Side-chain substitutions in a minibinder against prophage pi2 protein 38

A phenylalanine in a loop of prophage pi2 protein 38, just ahead of a strand, was the landmark of this target site. Around it lay other aromatic rings, valines and charged side chains, which an 89-residue helical minibinder faced mainly with its first, second and fifth helices. All structures and outcomes here were inferred from computer predictions rather than measured.

Target sequence: MKLVEFAELLTETGLIIQYHSFKKGQAPNPPYVVYTAGRPVVQLGDNQQEFKVDTVIVELVTDKKELALEEKLENLLNQSKFFFEKEDETYIDSEELFVVTYSVYLY

Starting binder sequence: NNYLSAAEKEDAQMRQAMKLPSYEVIRRLIIQTLYNVQRGNLKLAQKYLKQLQAEVKKHPQYLKFKQFRKLMSMVEKMVQELKEKVDAQ

The two are predicted to dock like this:
């Protein structure tokens, strides 16, 4: 699956979806989602055949902790049969924002 | 935050468990299984699923996490669906 096709799936959340970053002064009010290409997973197979699995880093940005919105995004990923991992969350003090990060495997 | 919901506590515990070396092995086996399911390679998908299941048996503490049980159920179902597709040919 390609990054563009995955990004279309994210629009089903009903949130503003943005690649990488917003231009200065153009970030919307939370909630919104930012996605970027992550580091691919590269493995050698049993017979030394190499394969590559692309990853997407998905950041859910909110101005308060929103467990229901996290569940909505996670259910979308589960129902679409993606393997994903929920990473540590971050609070950005200067912006007063919560950022929940997911790593999604695009195999 | 002084108080966490049950869901937040489980999420935090799962995130810490995912940092363990034993989980790195499990993660890699999940990726290899699903990669082969997506390519329609039943033989390799079954091989890696068997290795994944054996590794999870060695570390049953991951099964206490609802998210991990959902993940394993998804992986097992995807391999079974591939098997049924292949058997119908």

Each round made a substitution in the baseline, meaning the best design up to that point, and compared the variant with it.

Round 1 made Tyr35Ile in binder helix 2, and predicted affinity decreased relative to the baseline. Both side chains rested against target Phe51 and Val53, so the contacts alone did not explain the drop. A flat ring may fit there better than a short, branched group. Binder Lys77 also came near the like-charged target Lys81. Tyr35 stayed.

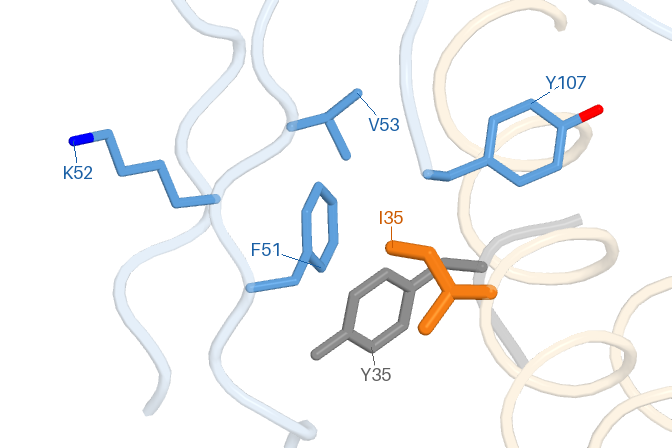
Tyr35Ile beside target Phe51 and Val53, with the old side chain in gray, the new one in orange and target residues in blue. Only one of the repeated predictions is pictured each time, with dashes for its possible hydrogen bonds; some don't hold up in repeat predictions, and the text doesn't count them.

In round 2, the Arg28Met variant was expected to bind more tightly than the baseline. The arginine, on helix 2, had only grazed target Gln43, whereas methionine lay against target Val41 and Phe51. A flexible, uncharged side chain probably suited this nonpolar patch, where a charge would be costly to bury. Binder Met74 also gained contact with target Phe82 and Phe83. Arg28Met was carried forward.

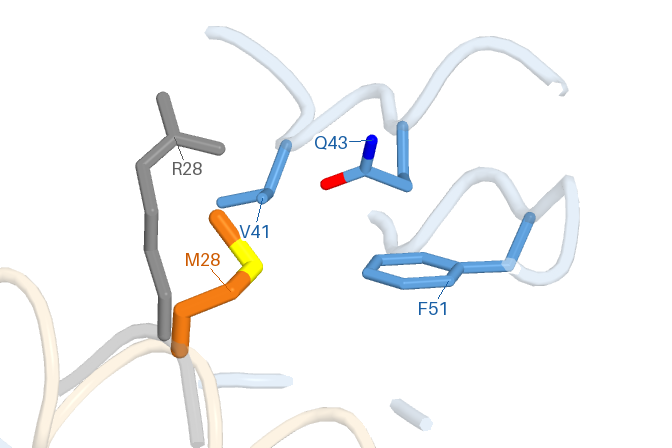
Arg28Met with target Val41, Gln43 and Phe51.

With Asn36Tyr in round 3, predicted binding stayed put. The asparagine, on helix 2, had hydrogen-bonded to target Gln49, while tyrosine merely brushed target Gly45 and Asp46. That bond was apparently worth little, as is common where water can serve as a partner instead. The baseline kept Asn36.

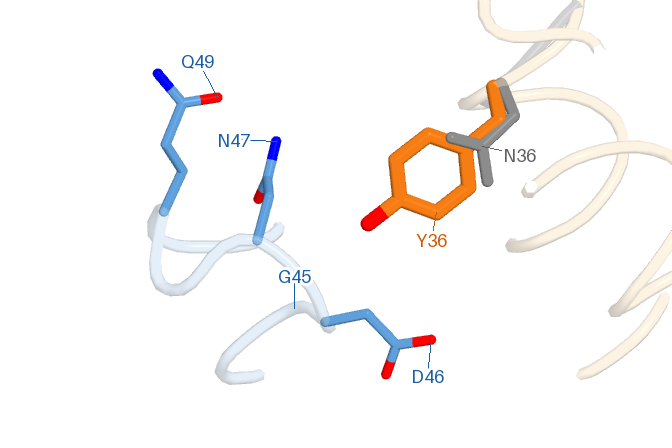
Asn36Tyr near target Gly45, Asp46 and Gln49.

What Asp11Ala did in round 4 was lower the predicted affinity. The aspartate, on helix 1, had formed a salt bridge with target Lys86, although it also sat near the like-charged target Glu70. Alanine made no lasting contact. The attraction seems to have outweighed the repulsion, and Asp11 was retained.

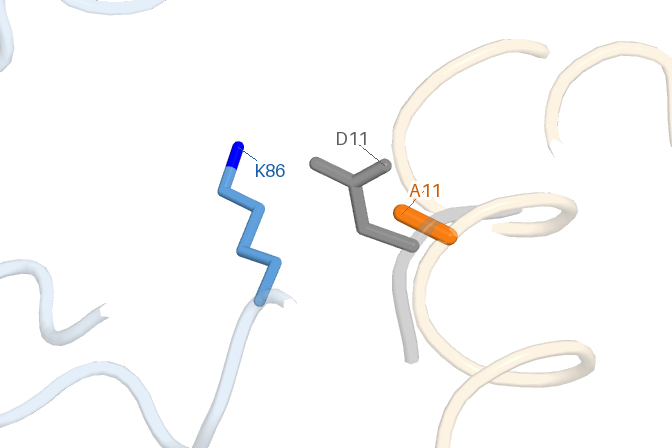
Asp11Ala opposite target Lys86.

Round 5 examined Tyr23Asp, and predicted binding was greatly diminished. The tyrosine, on helix 2, had made only glancing contact with target Glu85, and the variant could not be placed reliably on the target. Repulsion between carboxylates, or loss of a ring supporting the binder's own fold, might have been responsible, but the contacts could not settle this. Tyr23 stayed.

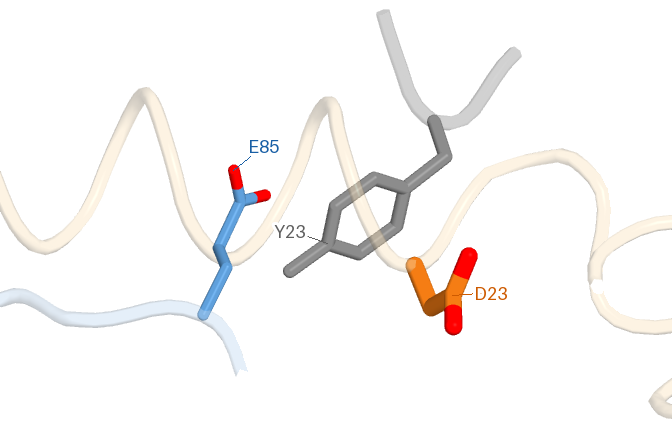
Tyr23Asp near target Glu85, with the variant laid onto the earlier design's pose.

Round 6 introduced Ile30Tyr in helix 2, and computed affinity fell far below the baseline. Either residue touched target Phe83, but with tyrosine, contacts elsewhere were lost, including those of binder Tyr35 with target Gln49 and binder Met74 with target Phe82. The larger ring may have propped the surfaces apart. The substitution was dropped.

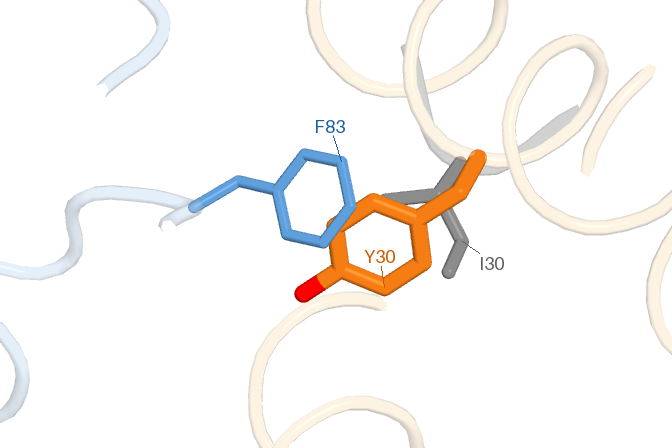
Ile30Tyr against target Phe83.

The Ile31Leu variant of round 7 was expected to hold the target more tightly. Isoleucine had reached from helix 2 to target Val41, Phe51, Val53, Phe83 and Tyr105, and of these leucine kept Val41, Phe83 and Tyr105. Because the side chains are isomers, the gain probably came from shape, or from leucine's greater preference for helices. Ile31Leu joined Arg28Met in the baseline.

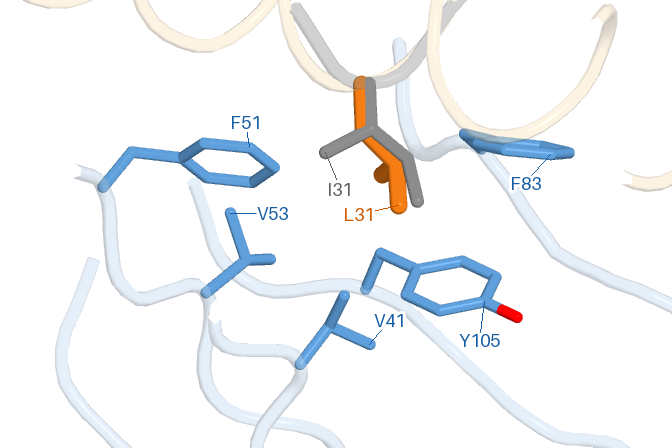
Ile31Leu among target Val41, Phe51, Val53, Phe83 and Tyr105.

When Arg15Tyr was made in round 8, modelled binding stayed about level. In the baseline, this helix 1 arginine leaned on target Glu87 without forming a salt bridge. Tyrosine touched both Glu87 and neighbouring Asp88, suggesting that a positive charge was dispensable even beside these acids. The baseline was unchanged.

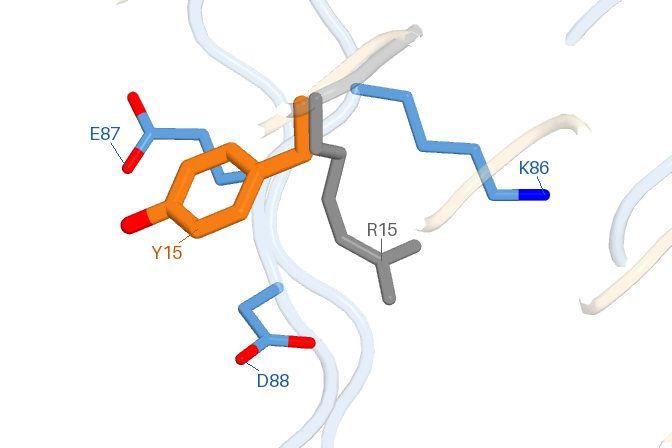
Arg15Tyr alongside target Lys86, Glu87 and Asp88.

In round 9, Arg15Ile left predicted affinity essentially unchanged. Isoleucine met target Lys86, Glu87 and Asp88. Elsewhere, binder Lys47 and Tyr48 gained polar contacts with target Asp46, while binder Gln32 lost its hydrogen bond to target Gln43. Position 15 thus seemed tolerant of very different chemistries, and Arg15 remained.

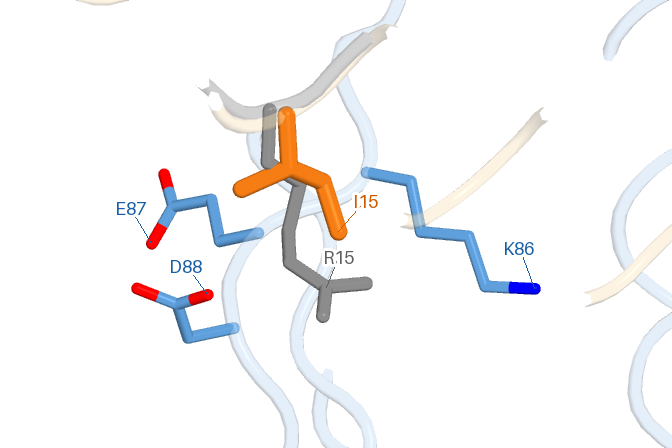
Arg15Ile alongside target Lys86, Glu87 and Asp88.

Round 10 examined Glu81Tyr, which sharply diminished predicted binding. The binder's Glu81, on helix 5, had formed a salt bridge with the target's Lys81. Tyrosine only skimmed that lysine and target Asn78, the binder shifted, and its Met78 lost contact with the lysine too. The charge pair probably helped hold this helix in position, and the glutamate was kept.

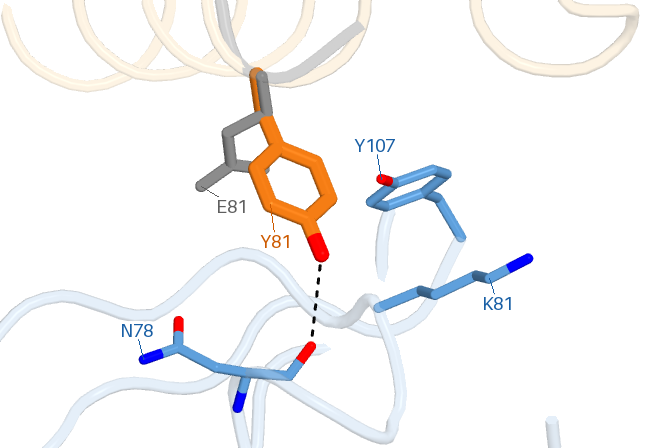
Glu81Tyr near target Asn78, Lys81 and Tyr107, with the old binder laid onto the new pose.

Round 11 made Tyr35Phe, and predicted affinity roughly matched the baseline. Phenylalanine sat against target Phe51 just as tyrosine had. Read together with Tyr35Ile, this suggested that the aromatic ring mattered and its hydroxyl did not. Tyr35 was left in place.

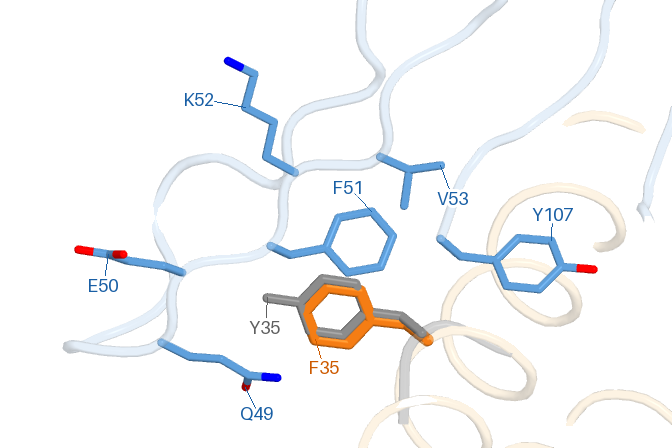
Tyr35Phe with target Phe51 and nearby Gln49, Val53 and Tyr107.

In round 12, the Leu44Asp variant was expected to bind about as tightly as the baseline. Neither side chain at this helix 3 position made persistent contact with the target, which probably explains why so drastic a change in chemistry was tolerated. It was not adopted.

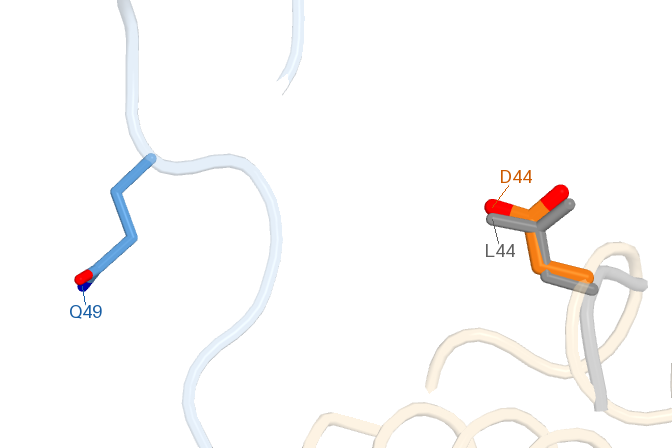
Leu44Asp shown with target Gln49.

With Leu34Arg in round 13, predicted binding went down steeply. Leucine had nestled against target Phe83 and Tyr107 from helix 2. Arginine exchanged those contacts for a hydrogen bond to the backbone of target Lys81, and binder Met74 came away from target Phe83. New hydrogen bonds, here and elsewhere, apparently could not repay the lost nonpolar packing. Leu34 stayed.

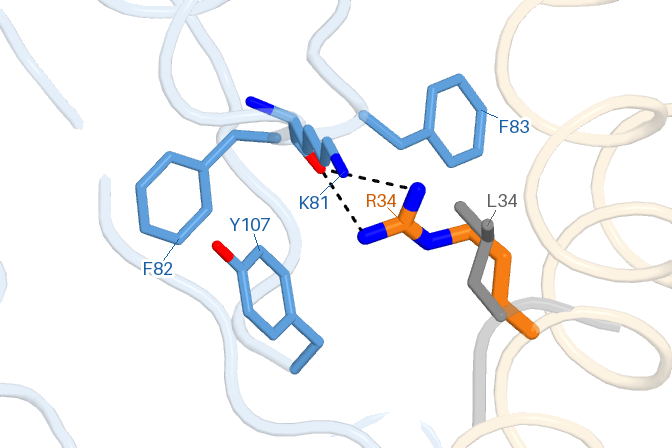
Leu34Arg among target Lys81, Phe82, Phe83 and Tyr107.

The effect of Gln38Asn in round 14 was to keep computed affinity about the same. The shorter amide, on helix 2, preserved contact with target Tyr107 and added a hydrogen bond to its backbone. A bond at the very end of the target chain may have been too exposed to add much. Gln38 was retained.

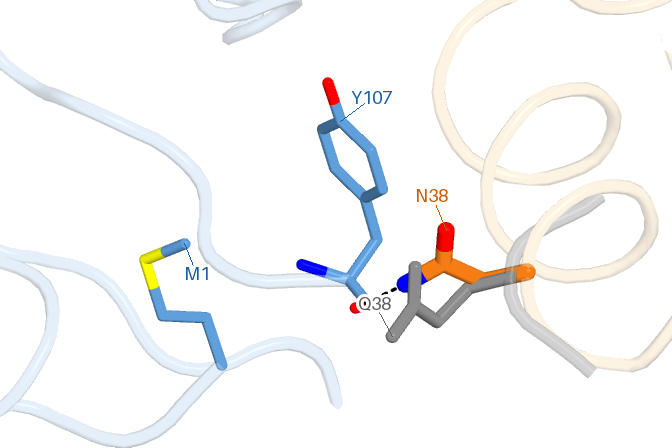
Gln38Asn near target Met1 and Tyr107.

Round 15 examined Leu71Thr, and predicted binding was enhanced. Both residues touched target Phe83 from helix 5, so the visible gains lay elsewhere: binder Gln67 hydrogen-bonded to target Asn78, and binder Tyr23 settled against target Glu85. The smaller side chain may have let the binder seat more closely. Leu71Thr entered the baseline.

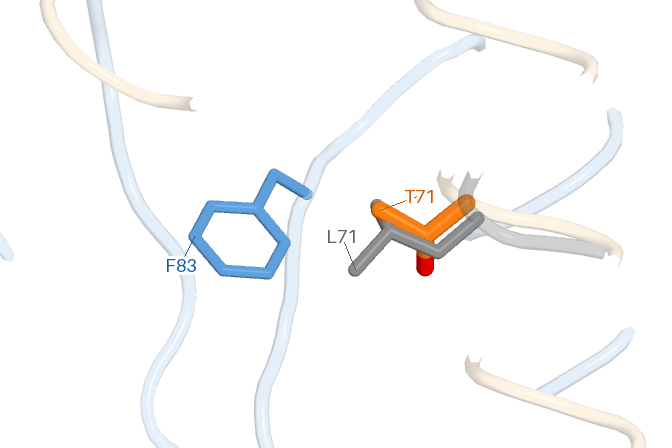
Leu71Thr against target Phe83.

Round 16 placed Met78Ile in helix 5, and predicted affinity was on a par with the baseline. Both side chains lay against target Lys81, whose long hydrocarbon stem can presumably accept either nonpolar partner. Binder Met74 lost contact with target Phe82 at no evident cost. Met78 stayed.

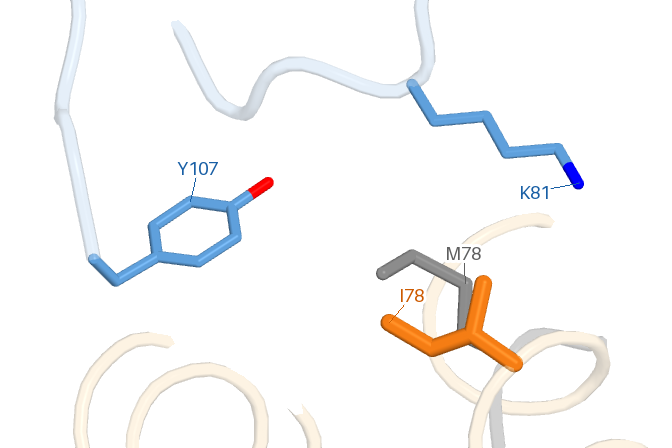
Met78Ile beside target Lys81 and Tyr107.

The Glu8Ile variant of round 17 was expected to bind about as well as the baseline. Isoleucine touched target Lys65 and Leu67 from helix 1, as glutamate had. The acid had formed no salt bridge there, so its charge was probably contributing little. The substitution was not kept.

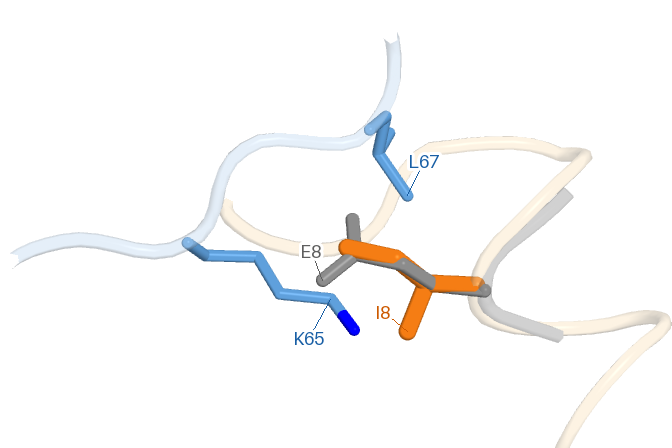
Glu8Ile with target Lys65 and Leu67.

When Glu8Leu was made in round 18, predicted binding again held steady. Leucine made only slight contact with target Lys65 and Leu67, while binder Leu4 picked up contact with the latter. Neither nonpolar replacement had helped, suggesting that position 8 was peripheral, and Glu8 remained.

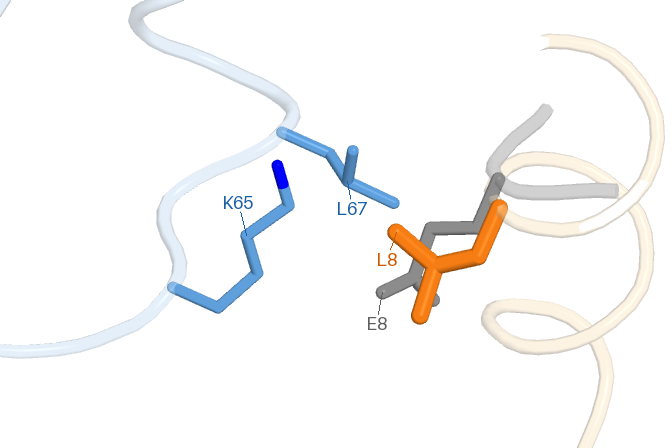
Glu8Leu with target Lys65 and Leu67.

The best design overall was Arg28Met/Ile31Leu/Leu71Thr. It was predicted to bind far better than the starting design, and its interface was modelled with confidence.

Final binder sequence: NNYLSAAEKEDAQMRQAMKLPSYEVIRMLILQTLYNVQRGNLKLAQKYLKQLQAEVKKHPQYLKFKQFRKTMSMVEKMVQELKEKVDAQ

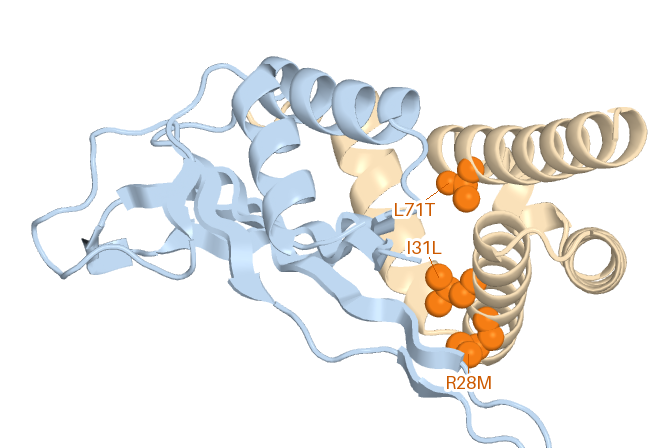
The whole final complex, with the target in pale blue, the binder in pale orange and the side chains changed by Arg28Met/Ile31Leu/Leu71Thr as orange spheres.

The predictions favored a well-fitted nonpolar face on binder helix 2, covering target Val41, Phe51, Phe83, Tyr105 and Tyr107. On the binder, that meant methionine at 28, isoleucine at 30, leucine at 31 and 34, and an aromatic ring at 35, with the compact Thr71 meeting target Phe83 from helix 5. Around this core they favored salt bridges from binder Asp11 to target Lys86 and from binder Glu81 to target Lys81, along with binder Tyr23, which hydrogen-bonded to target Glu85 in the final model. Binder Arg27 also paired with that glutamate, but was never varied.

Binder positions 8, 15, 36, 38, 44 and 78 accepted the substitutions tried without predicted gain. The changes to avoid, by these predictions, were a bulky ring at 30, a charged side chain at 28 or 34, an acid in place of Tyr23, loss of the ring at 35, and removal of either acid that paired with a target lysine.